The starting design is an antibody Fv modelled against an HPr family phosphocarrier protein from Neobacillus. The structures and the changes in binding described here all come from computation, and none has been measured in the lab.

Target: MMQQTVELNNMDVLGLKPITQLVQEASRFHSEISLTHKGRKVNLKSLLGVTTLMLGNKQKVTIETSGQDEKEALEHLLKKLESFS

Starting design: VH: EVQLVQSGAEVKKPGSSVKVSCKASGGSFSDYAFSWVRQAPGQGLEWMGVIFPGLGTANYAQKFQGRVTITADESTSTAYMELSSLRSEDTAVYYCARTPVPITDDLFFTYWGQGTLVTVSS VL: NFMLTQPHSVSESPGKTVTISCTRSSGSIGNLYIQWYQQRPGSAPTTVIYDDSKRPSGVPDRFSGSIDSSSNSASLTISGLKTEDEADYYCQSLVVPPFASVFGGGTKLTVL

Here is the predicted structure of the unmutated complex.
Amino acid sequence: MMQQTVELNNMDVLGLKPITQLVQEASRFHSEISLTHKGRKVNLKSLLGVTTLMLGNKQKVTIETSGQDEKEALEHLLKKLESFS
Amino acid sequence: EVQLVQSGAEVKKPGSSVKVSCKASGGSFSDYAFSWVRQAPGQGLEWMGVIFPGLGTANYAQKFQGRVTITADESTSTAYMELSSLRSEDTAVYYCARTPVPITDDLFFTYWGQGTLVTVSS
Amino acid sequence: NFMLTQPHSVSESPGKTVTISCTRSSGSIGNLYIQWYQQRPGSAPTTVIYDDSKRPSGVPDRFSGSIDSSSNSASLTISGLKTEDEADYYCQSLVVPPFASVFGGGTKLTVL
């Protein structure tokens, strides 16, 4: 299992497209992937689950990956989150 | 084939409540989000709220918080919108609308019900 | 929060092309999935474009949707304009979080 906490910057959380793309990218990996915000943990492969988080700029989130491709998944998704900026 | 059939027109007095139904056919009821949108005479579309029957959760526009309740009954494939403390400015056509819950190819394709006229008059 | 701004009305002659704009007030239009609805008088809205540019079965290919990042707007374009296209047109997108719908104010299309 790997994890990292990041601060969301310049994220337009009022638009659904970046979140949909993040979920689609996460779904390409075999690992279990979760996103945690303010103690609430959701499956990053579930768009509906992710939309229940109150994500926004300057909010901290933790990505956890667990599985055979956990390193690749974490690296890719961190890049994706940074690209929203 | 998707169909959304709404209950018939209603005439209400100020201070009362109205409950509008929206019966869905076609597809699994829990795979969709159901929104309620209203349109006052000569005005644009105004979003009221949404329910996700598969999650059992609903969200409401701030303007309607405390007056609107949106529910769903999976056994009858029916969504409901109840608006309380009615005023004359609540006179509108009330629409239900169905959007796929994501992970389908057609992310935000929306089907609309036929509309329900609610008239609030003294 | 943001607004989607549409012109109040547009008009054009049969056979011509019309474009209806939908401008996002803050944040990037490129971060939204834009839907377009047609509403004839006395009728419910119907979807003519969804997910920016996709056209439902049964909608003529003279209807098209596009996104322009430089003007921060979406557009509905109707070519070969017919009198039956006279209607109100609304753009719409979803706001997350909270999960909600934002509608443009609507545009009345008159075919003269």

Binder residues carry H: for the heavy chain or L: for the light chain, and residues without a prefix belong to the target. Numbering runs sequentially along each chain and follows no antibody scheme.

The light chain sits over the target loop from Asp12 to Gly15 and the helix that follows. It forms salt bridges from L:Arg24 to Asp12 and from L:Asp52 to Lys17. In CDR-L1, L:Asn31, L:Leu32 and L:Tyr33 add hydrogen bonds and packing around the start of that helix. CDR-L3 makes a backbone hydrogen bond from L:Val96 to Leu14 and reaches across to Thr51 and Met54. Leu16 is surrounded by L:Leu94, L:Val96, L:Phe99 and H:Phe108. The heavy chain also covers Leu48, on a second helix, with H:Phe52, H:Leu55 and H:Val101, while H:Leu107 rests against Thr20.

Each variant is made from the best design so far, called the parent, and compared with it. A mutation is carried forward only if its variant comes out ahead.

## Variant 1: L:Pro97→Asp

L:Pro97→Asp, in CDR-L3, comes out behind in the prediction. The parent's proline lies against Met54, whereas the variant cannot be placed on the target with confidence. Proline offers a nonpolar surface and restricts the backbone, so losing its ring may disturb both the contact and the shape of the loop.

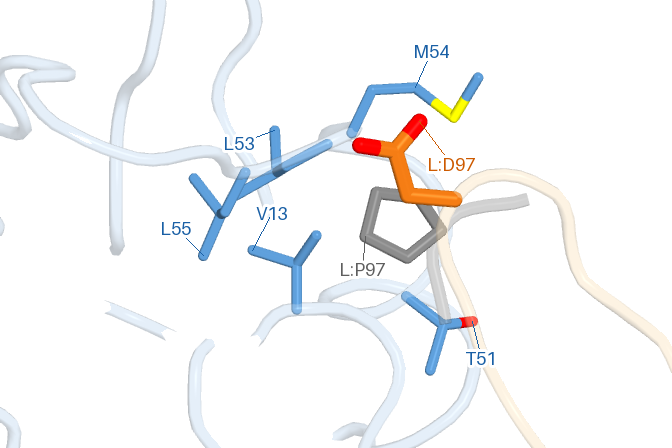
L:Pro97→Asp, with the old side chain in gray, the new one in orange and target residues, including Thr51 and Met54, in blue. Each close-up shows one of several predicted models, with close polar atoms joined by dashes; the description keeps to bonds found in a majority of the models.

## Variant 2: L:Asn31→Glu

The prediction puts L:Asn31→Glu behind the parent. This CDR-L1 asparagine hydrogen-bonds to Asp12, packs against Asp12 and Pro18, and pairs its backbone with those of Leu16 and Lys17. No dependable structure shows what glutamate does instead. The site probably suits a small neutral amide, and glutamate is longer and would bring a negative charge close to Asp12.

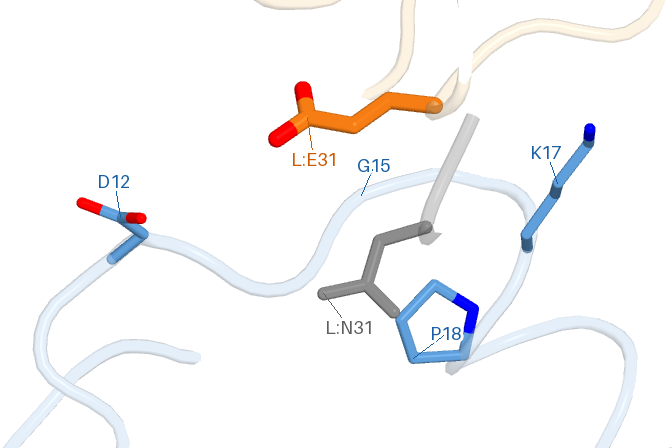
L:Asn31→Glu with target residues Asp12, Gly15, Lys17 and Pro18.

## Variant 3: L:Val95→Gly

With L:Val95→Gly in CDR-L3, the design falls behind in the prediction. The valine only grazes Leu14 and the variant's placement is uncertain, so direct contacts do not explain the result. One possibility is that valine's compact, branched side chain helps shape the loop where its neighbour L:Val96 bonds to the target backbone.

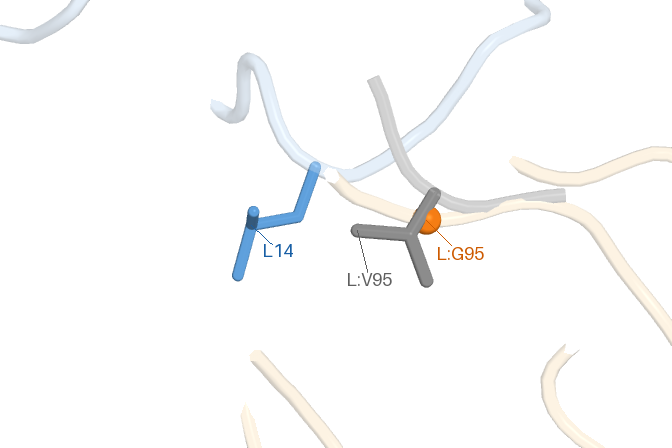
L:Val95→Gly laid onto the parent's pose, with target residue Leu14.

## Variant 4: L:Tyr33→Trp

L:Tyr33→Trp enlarges an aromatic side chain in CDR-L1 and comes out behind. In the parent, the tyrosine lies against Lys17 and Thr20. The variant's structure is too uncertain to assign new contacts. The size and shape of the tyrosine may matter here, since keeping aromatic character is not enough.

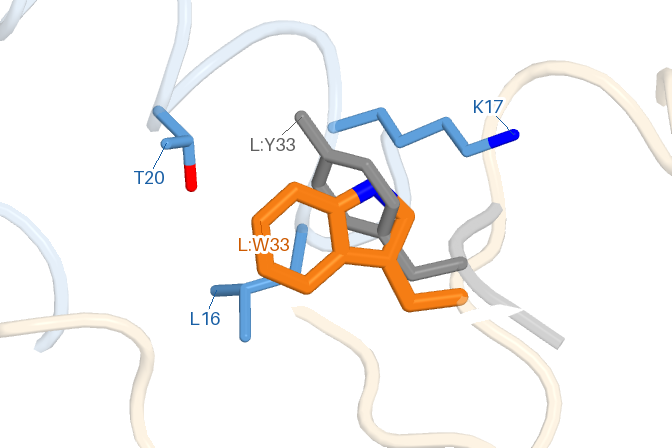
L:Tyr33→Trp with Leu16, Lys17 and Thr20 of the target.

## Variant 5: H:Ile103→Phe

H:Ile103→Phe, in CDR-H3, comes out about level with the parent. The isoleucine makes only glancing contact with Lys45, while the phenylalanine settles against Val23 and Gln24. The larger ring appears to be tolerated, but its added packing brings no clear predicted benefit, and isoleucine stays.

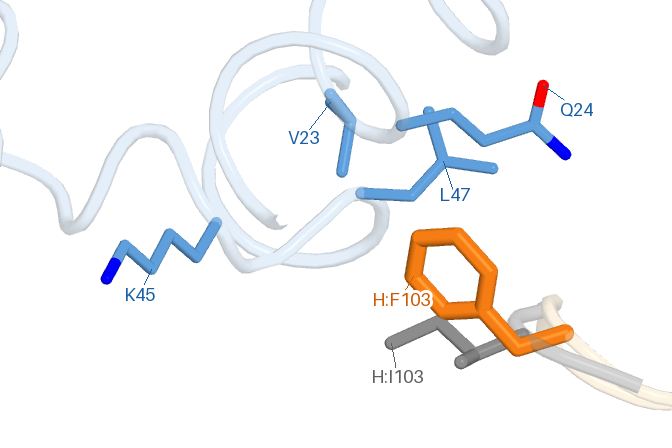
H:Ile103→Phe with target residues Val23, Gln24, Lys45 and Leu47.

## Variant 6: H:Phe108→Met

The CDR-H3 mutation H:Phe108→Met lands behind in the prediction. The phenylalanine belongs to the hydrophobic group around Leu16, and the methionine variant has no reliably modelled binding mode. Methionine is also nonpolar, but it is thin and flexible, and it probably cannot replace the broad, rigid face of a ring.

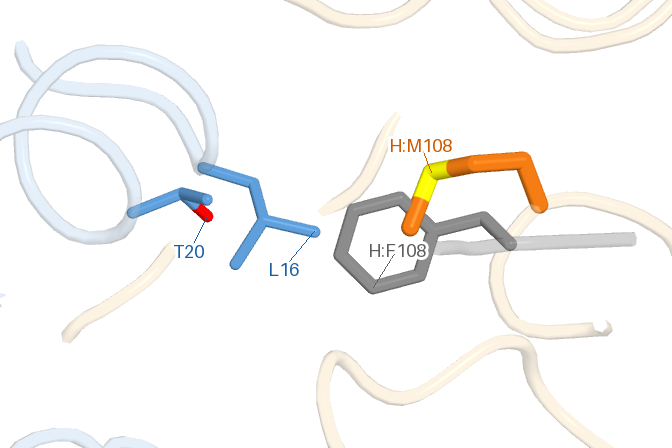
H:Phe108→Met with Leu16 and Thr20 of the target.

## Variant 7: L:Val95→Met

L:Val95→Met comes out behind the parent. Valine's contact with Leu14 is marginal, and the model is too unsure to show whether methionine extends it. A longer side chain fails as removing the side chain does, which is consistent with a structural role for valine within CDR-L3.

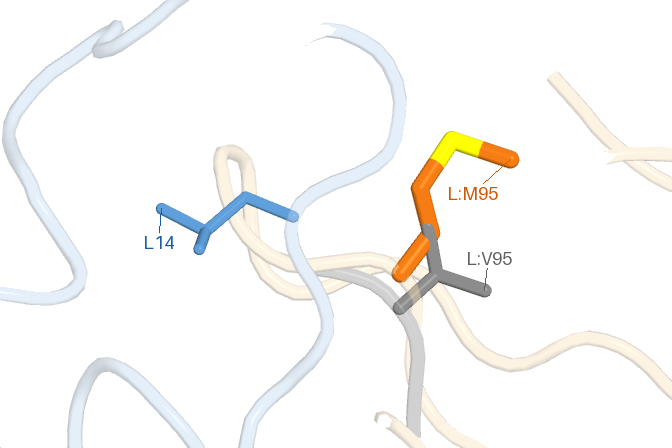
L:Val95→Met with target residue Leu14.

## Variant 8: L:Val95→Tyr

An aromatic ring at the same position, L:Val95→Tyr, also ends up behind in the prediction. The light touch on Leu14 gives way to a complex that cannot be modelled with confidence. Glycine, methionine and tyrosine differ widely in size, but all lack valine's branch next to the backbone. That branch favors an extended chain and may be what the loop needs.

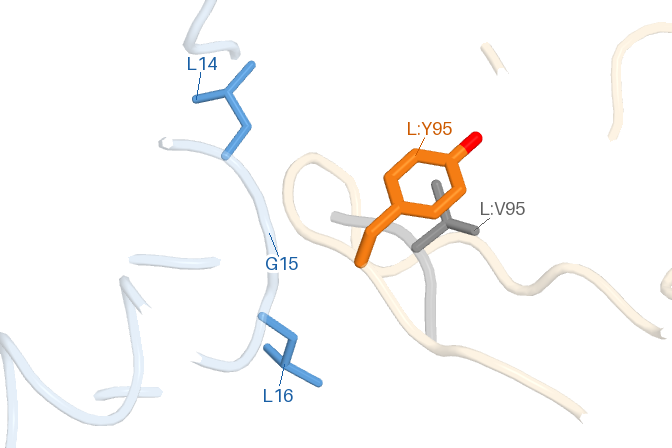
L:Val95→Tyr with target residues Leu14, Gly15 and Leu16.

## Variant 9: L:Asn31→Phe

L:Asn31→Phe leaves the design behind its parent. A phenylalanine side chain cannot make asparagine's hydrogen bond to Asp12, and no trustworthy pose shows anything gained in exchange. Together with the glutamate result, this suggests that a small polar residue fits best where the binder and target backbones approach so closely.

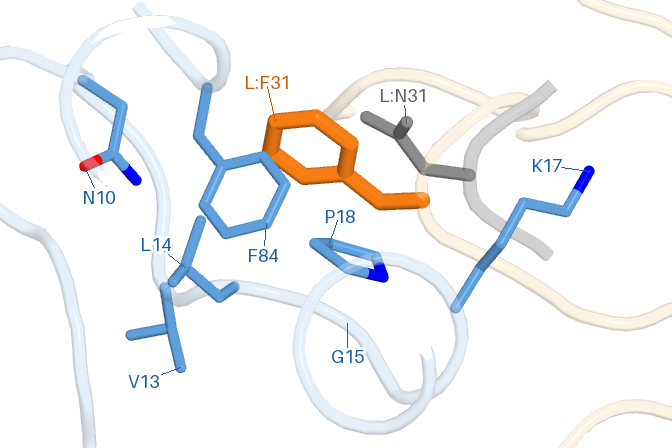
L:Asn31→Phe with target residues including Val13, Leu14, Gly15, Lys17 and Pro18.

## Variant 10: L:Leu94→Gly

In the prediction, L:Leu94→Gly comes out behind. This CDR-L3 leucine rests on Leu16 in the parent, and how the variant sits is unresolved. Glycine removes the hydrophobic side chain and frees the backbone, so the cost could come from lost packing, a looser loop or both.

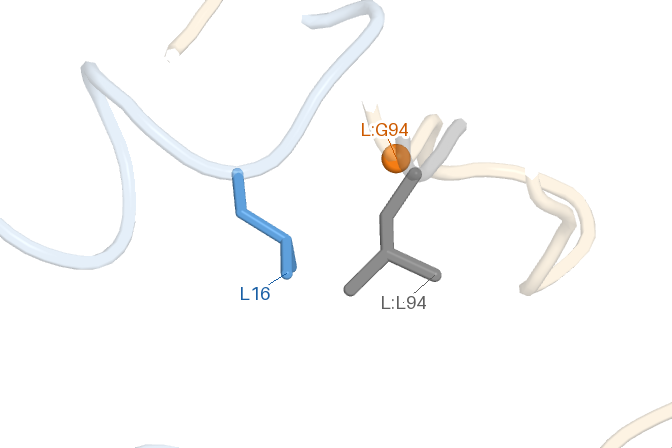
L:Leu94→Gly with Leu16 of the target.

## Variant 11: L:Ser28→Asp

L:Ser28→Asp, in CDR-L1, falls behind the parent. The serine only brushes Asp12, and the variant yields no reliable contacts to compare. An added negative charge might repel Asp12 or compete for its partner L:Arg24, but the contacts do not establish a cause.

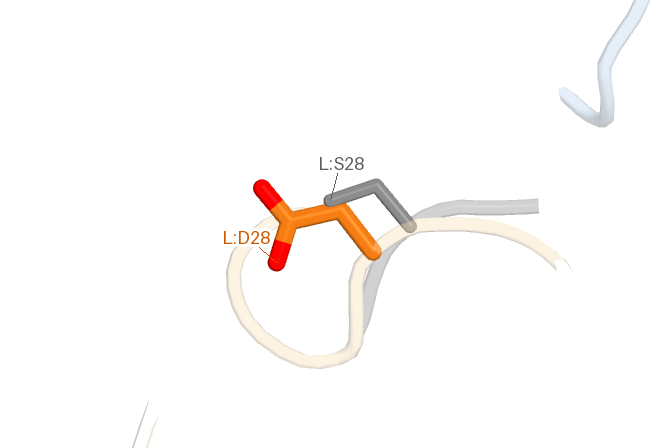
L:Ser28→Asp, with no target residue close enough to be drawn.

## Variant 12: L:Pro97→Ile

The prediction places L:Pro97→Ile behind. Isoleucine could in principle take over proline's nonpolar contact with Met54, yet the variant finds no convincing position on the target. Since a charged and a hydrophobic replacement both lose ground, proline's hold on the CDR-L3 backbone is a likelier explanation than hydrophobicity alone.

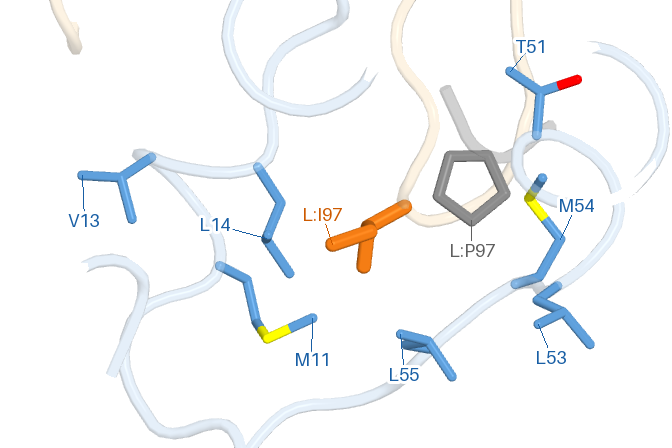
L:Pro97→Ile with target residues including Val13, Leu14, Thr51 and Met54.

## Variant 13: L:Gly30→Gln

L:Gly30→Gln leaves the prediction essentially unchanged. Glycine and glutamine alike make only faint contact with Lys17. This CDR-L1 position seems to have room for a side chain while giving glutamine little to engage, and the parent keeps its glycine.

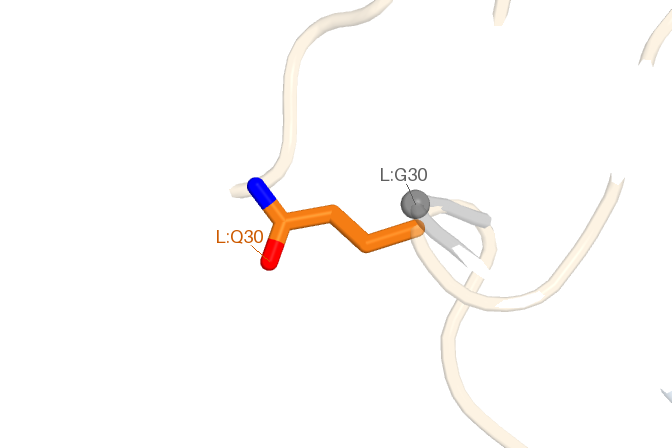
L:Gly30→Gln, with no target residue near enough to appear.

## Variant 14: L:Tyr33→Ser

With L:Tyr33→Ser, the design comes out behind. Serine keeps a hydroxyl but gives up the ring that covers Lys17 and Thr20, and its own contacts cannot be read with confidence. Both a smaller residue and the larger tryptophan do worse, which points to a fairly specific fit for tyrosine.

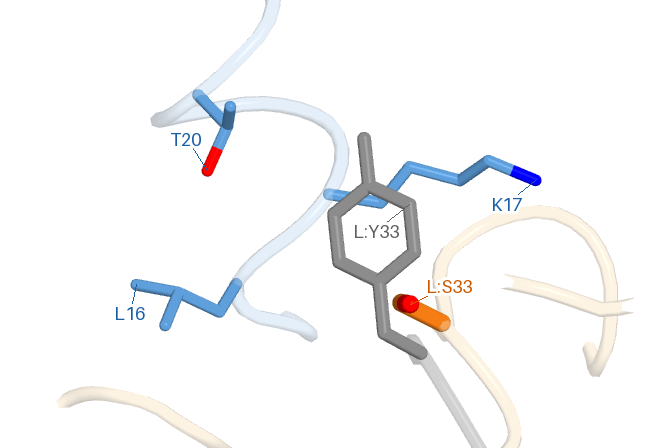
L:Tyr33→Ser with target residues Leu16, Lys17 and Thr20.

## Variant 15: H:Phe52→Ile

H:Phe52→Ile, in CDR-H2, comes out ahead in the prediction, and this variant becomes the parent. Isoleucine packs against Leu48, as phenylalanine does. The contacts that change are in CDR-L3, where L:Pro98 now meets Thr51, while L:Leu94 leaves Leu16 and L:Pro97 leaves Met54. The smaller, branched side chain may fit Leu48 in a way that lets the whole Fv settle differently, though the local contact alone does not explain the gain.

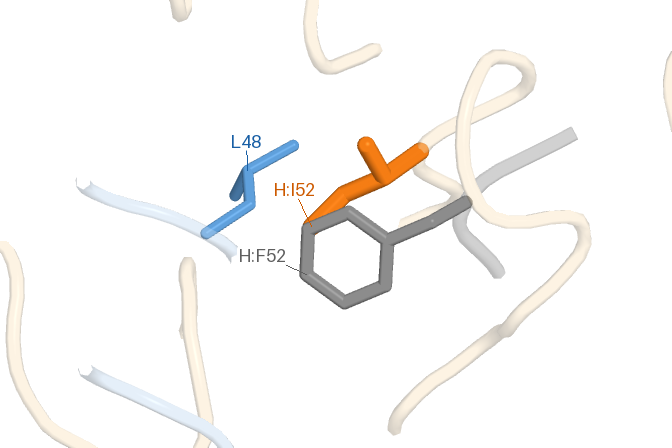
H:Phe52→Ile with Leu48 of the target.

## Variant 16: H:Pro102→Glu

Added to the parent carrying H:Ile52, H:Pro102→Glu comes out ahead and is kept. The CDR-H3 proline has no consistent contact with the target. Glutamate packs against Ser46, hydrogen-bonds to it, and also bonds to the backbone of Leu47 and Leu48. Nearby, H:Leu107 and H:Phe108 both gain packing against Leu47.

Leu47 and Leu48 begin a helix, and the first turn of a helix has backbone NH groups without partners and a partial positive charge. A carboxylate suits such a site, so the glutamate probably acts as a cap on the helix. Removing the proline may also help CDR-H3 close onto Leu47.

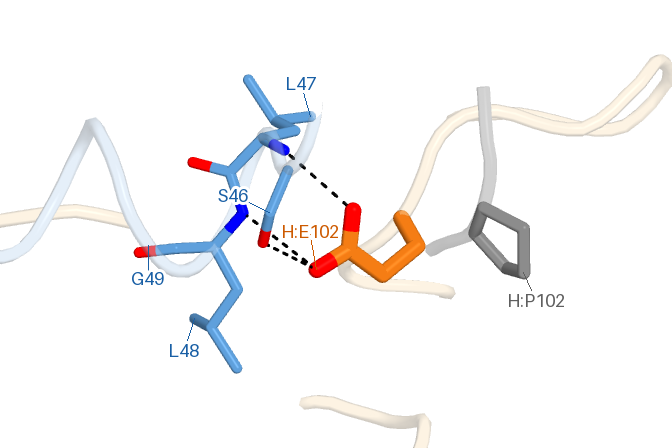
H:Pro102→Glu with target residues Ser46, Leu47, Leu48 and Gly49.

## The best design

The best design carries H:Phe52→Ile + H:Pro102→Glu, with the light chain unchanged. It comes out far ahead of the starting design in the prediction, and its interface is modelled with moderate confidence.

Final design: VH: EVQLVQSGAEVKKPGSSVKVSCKASGGSFSDYAFSWVRQAPGQGLEWMGVIIPGLGTANYAQKFQGRVTITADESTSTAYMELSSLRSEDTAVYYCARTPVEITDDLFFTYWGQGTLVTVSS VL: NFMLTQPHSVSESPGKTVTISCTRSSGSIGNLYIQWYQQRPGSAPTTVIYDDSKRPSGVPDRFSGSIDSSSNSASLTISGLKTEDEADYYCQSLVVPPFASVFGGGTKLTVL

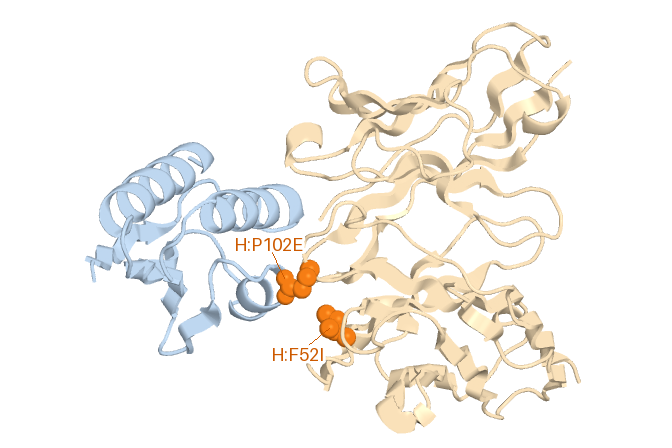
The whole final complex, with the target in pale blue, the binder in pale orange and the side chains that differ from the start as orange spheres.

## What this target wants from a binder

At the helix that begins just after Ser46, the predictions favor an acidic hydrogen-bond acceptor set among hydrophobic residues. H:Glu102 engages Ser46 and the adjacent backbone. H:Ile52, H:Leu55 and H:Val101 cover Leu48, with isoleucine preferred over phenylalanine at H:52, and H:Val101 adds a backbone hydrogen bond. H:Ile103, H:Leu107 and H:Phe108 gather around Leu47, and H:Ile103 also reaches Thr20, Val23 and Gln24.

From Asp12 to Thr20, the predictions favor keeping the existing chemistry. That means a small amide at L:31 for Asp12, tyrosine at L:33 over Lys17 and Thr20, and phenylalanine at H:108 against Leu16. The salt bridges from L:Arg24 and L:Asp52, the packing of L:Phe99 on Leu16 and the backbone bond from L:Val96 to Leu14 all persist in the final model, although no variant tests them.

The predictions argue against replacing L:Leu94 with glycine and in favor of keeping L:Val95 and L:Pro97, probably because CDR-L3 depends on its shape. They also disfavor aspartate at L:28. Sparse contact is therefore a poor guide to which positions are free to change: glutamine at L:30 and phenylalanine at H:103 are tolerated without clear benefit, while every replacement tried at L:95 comes out behind.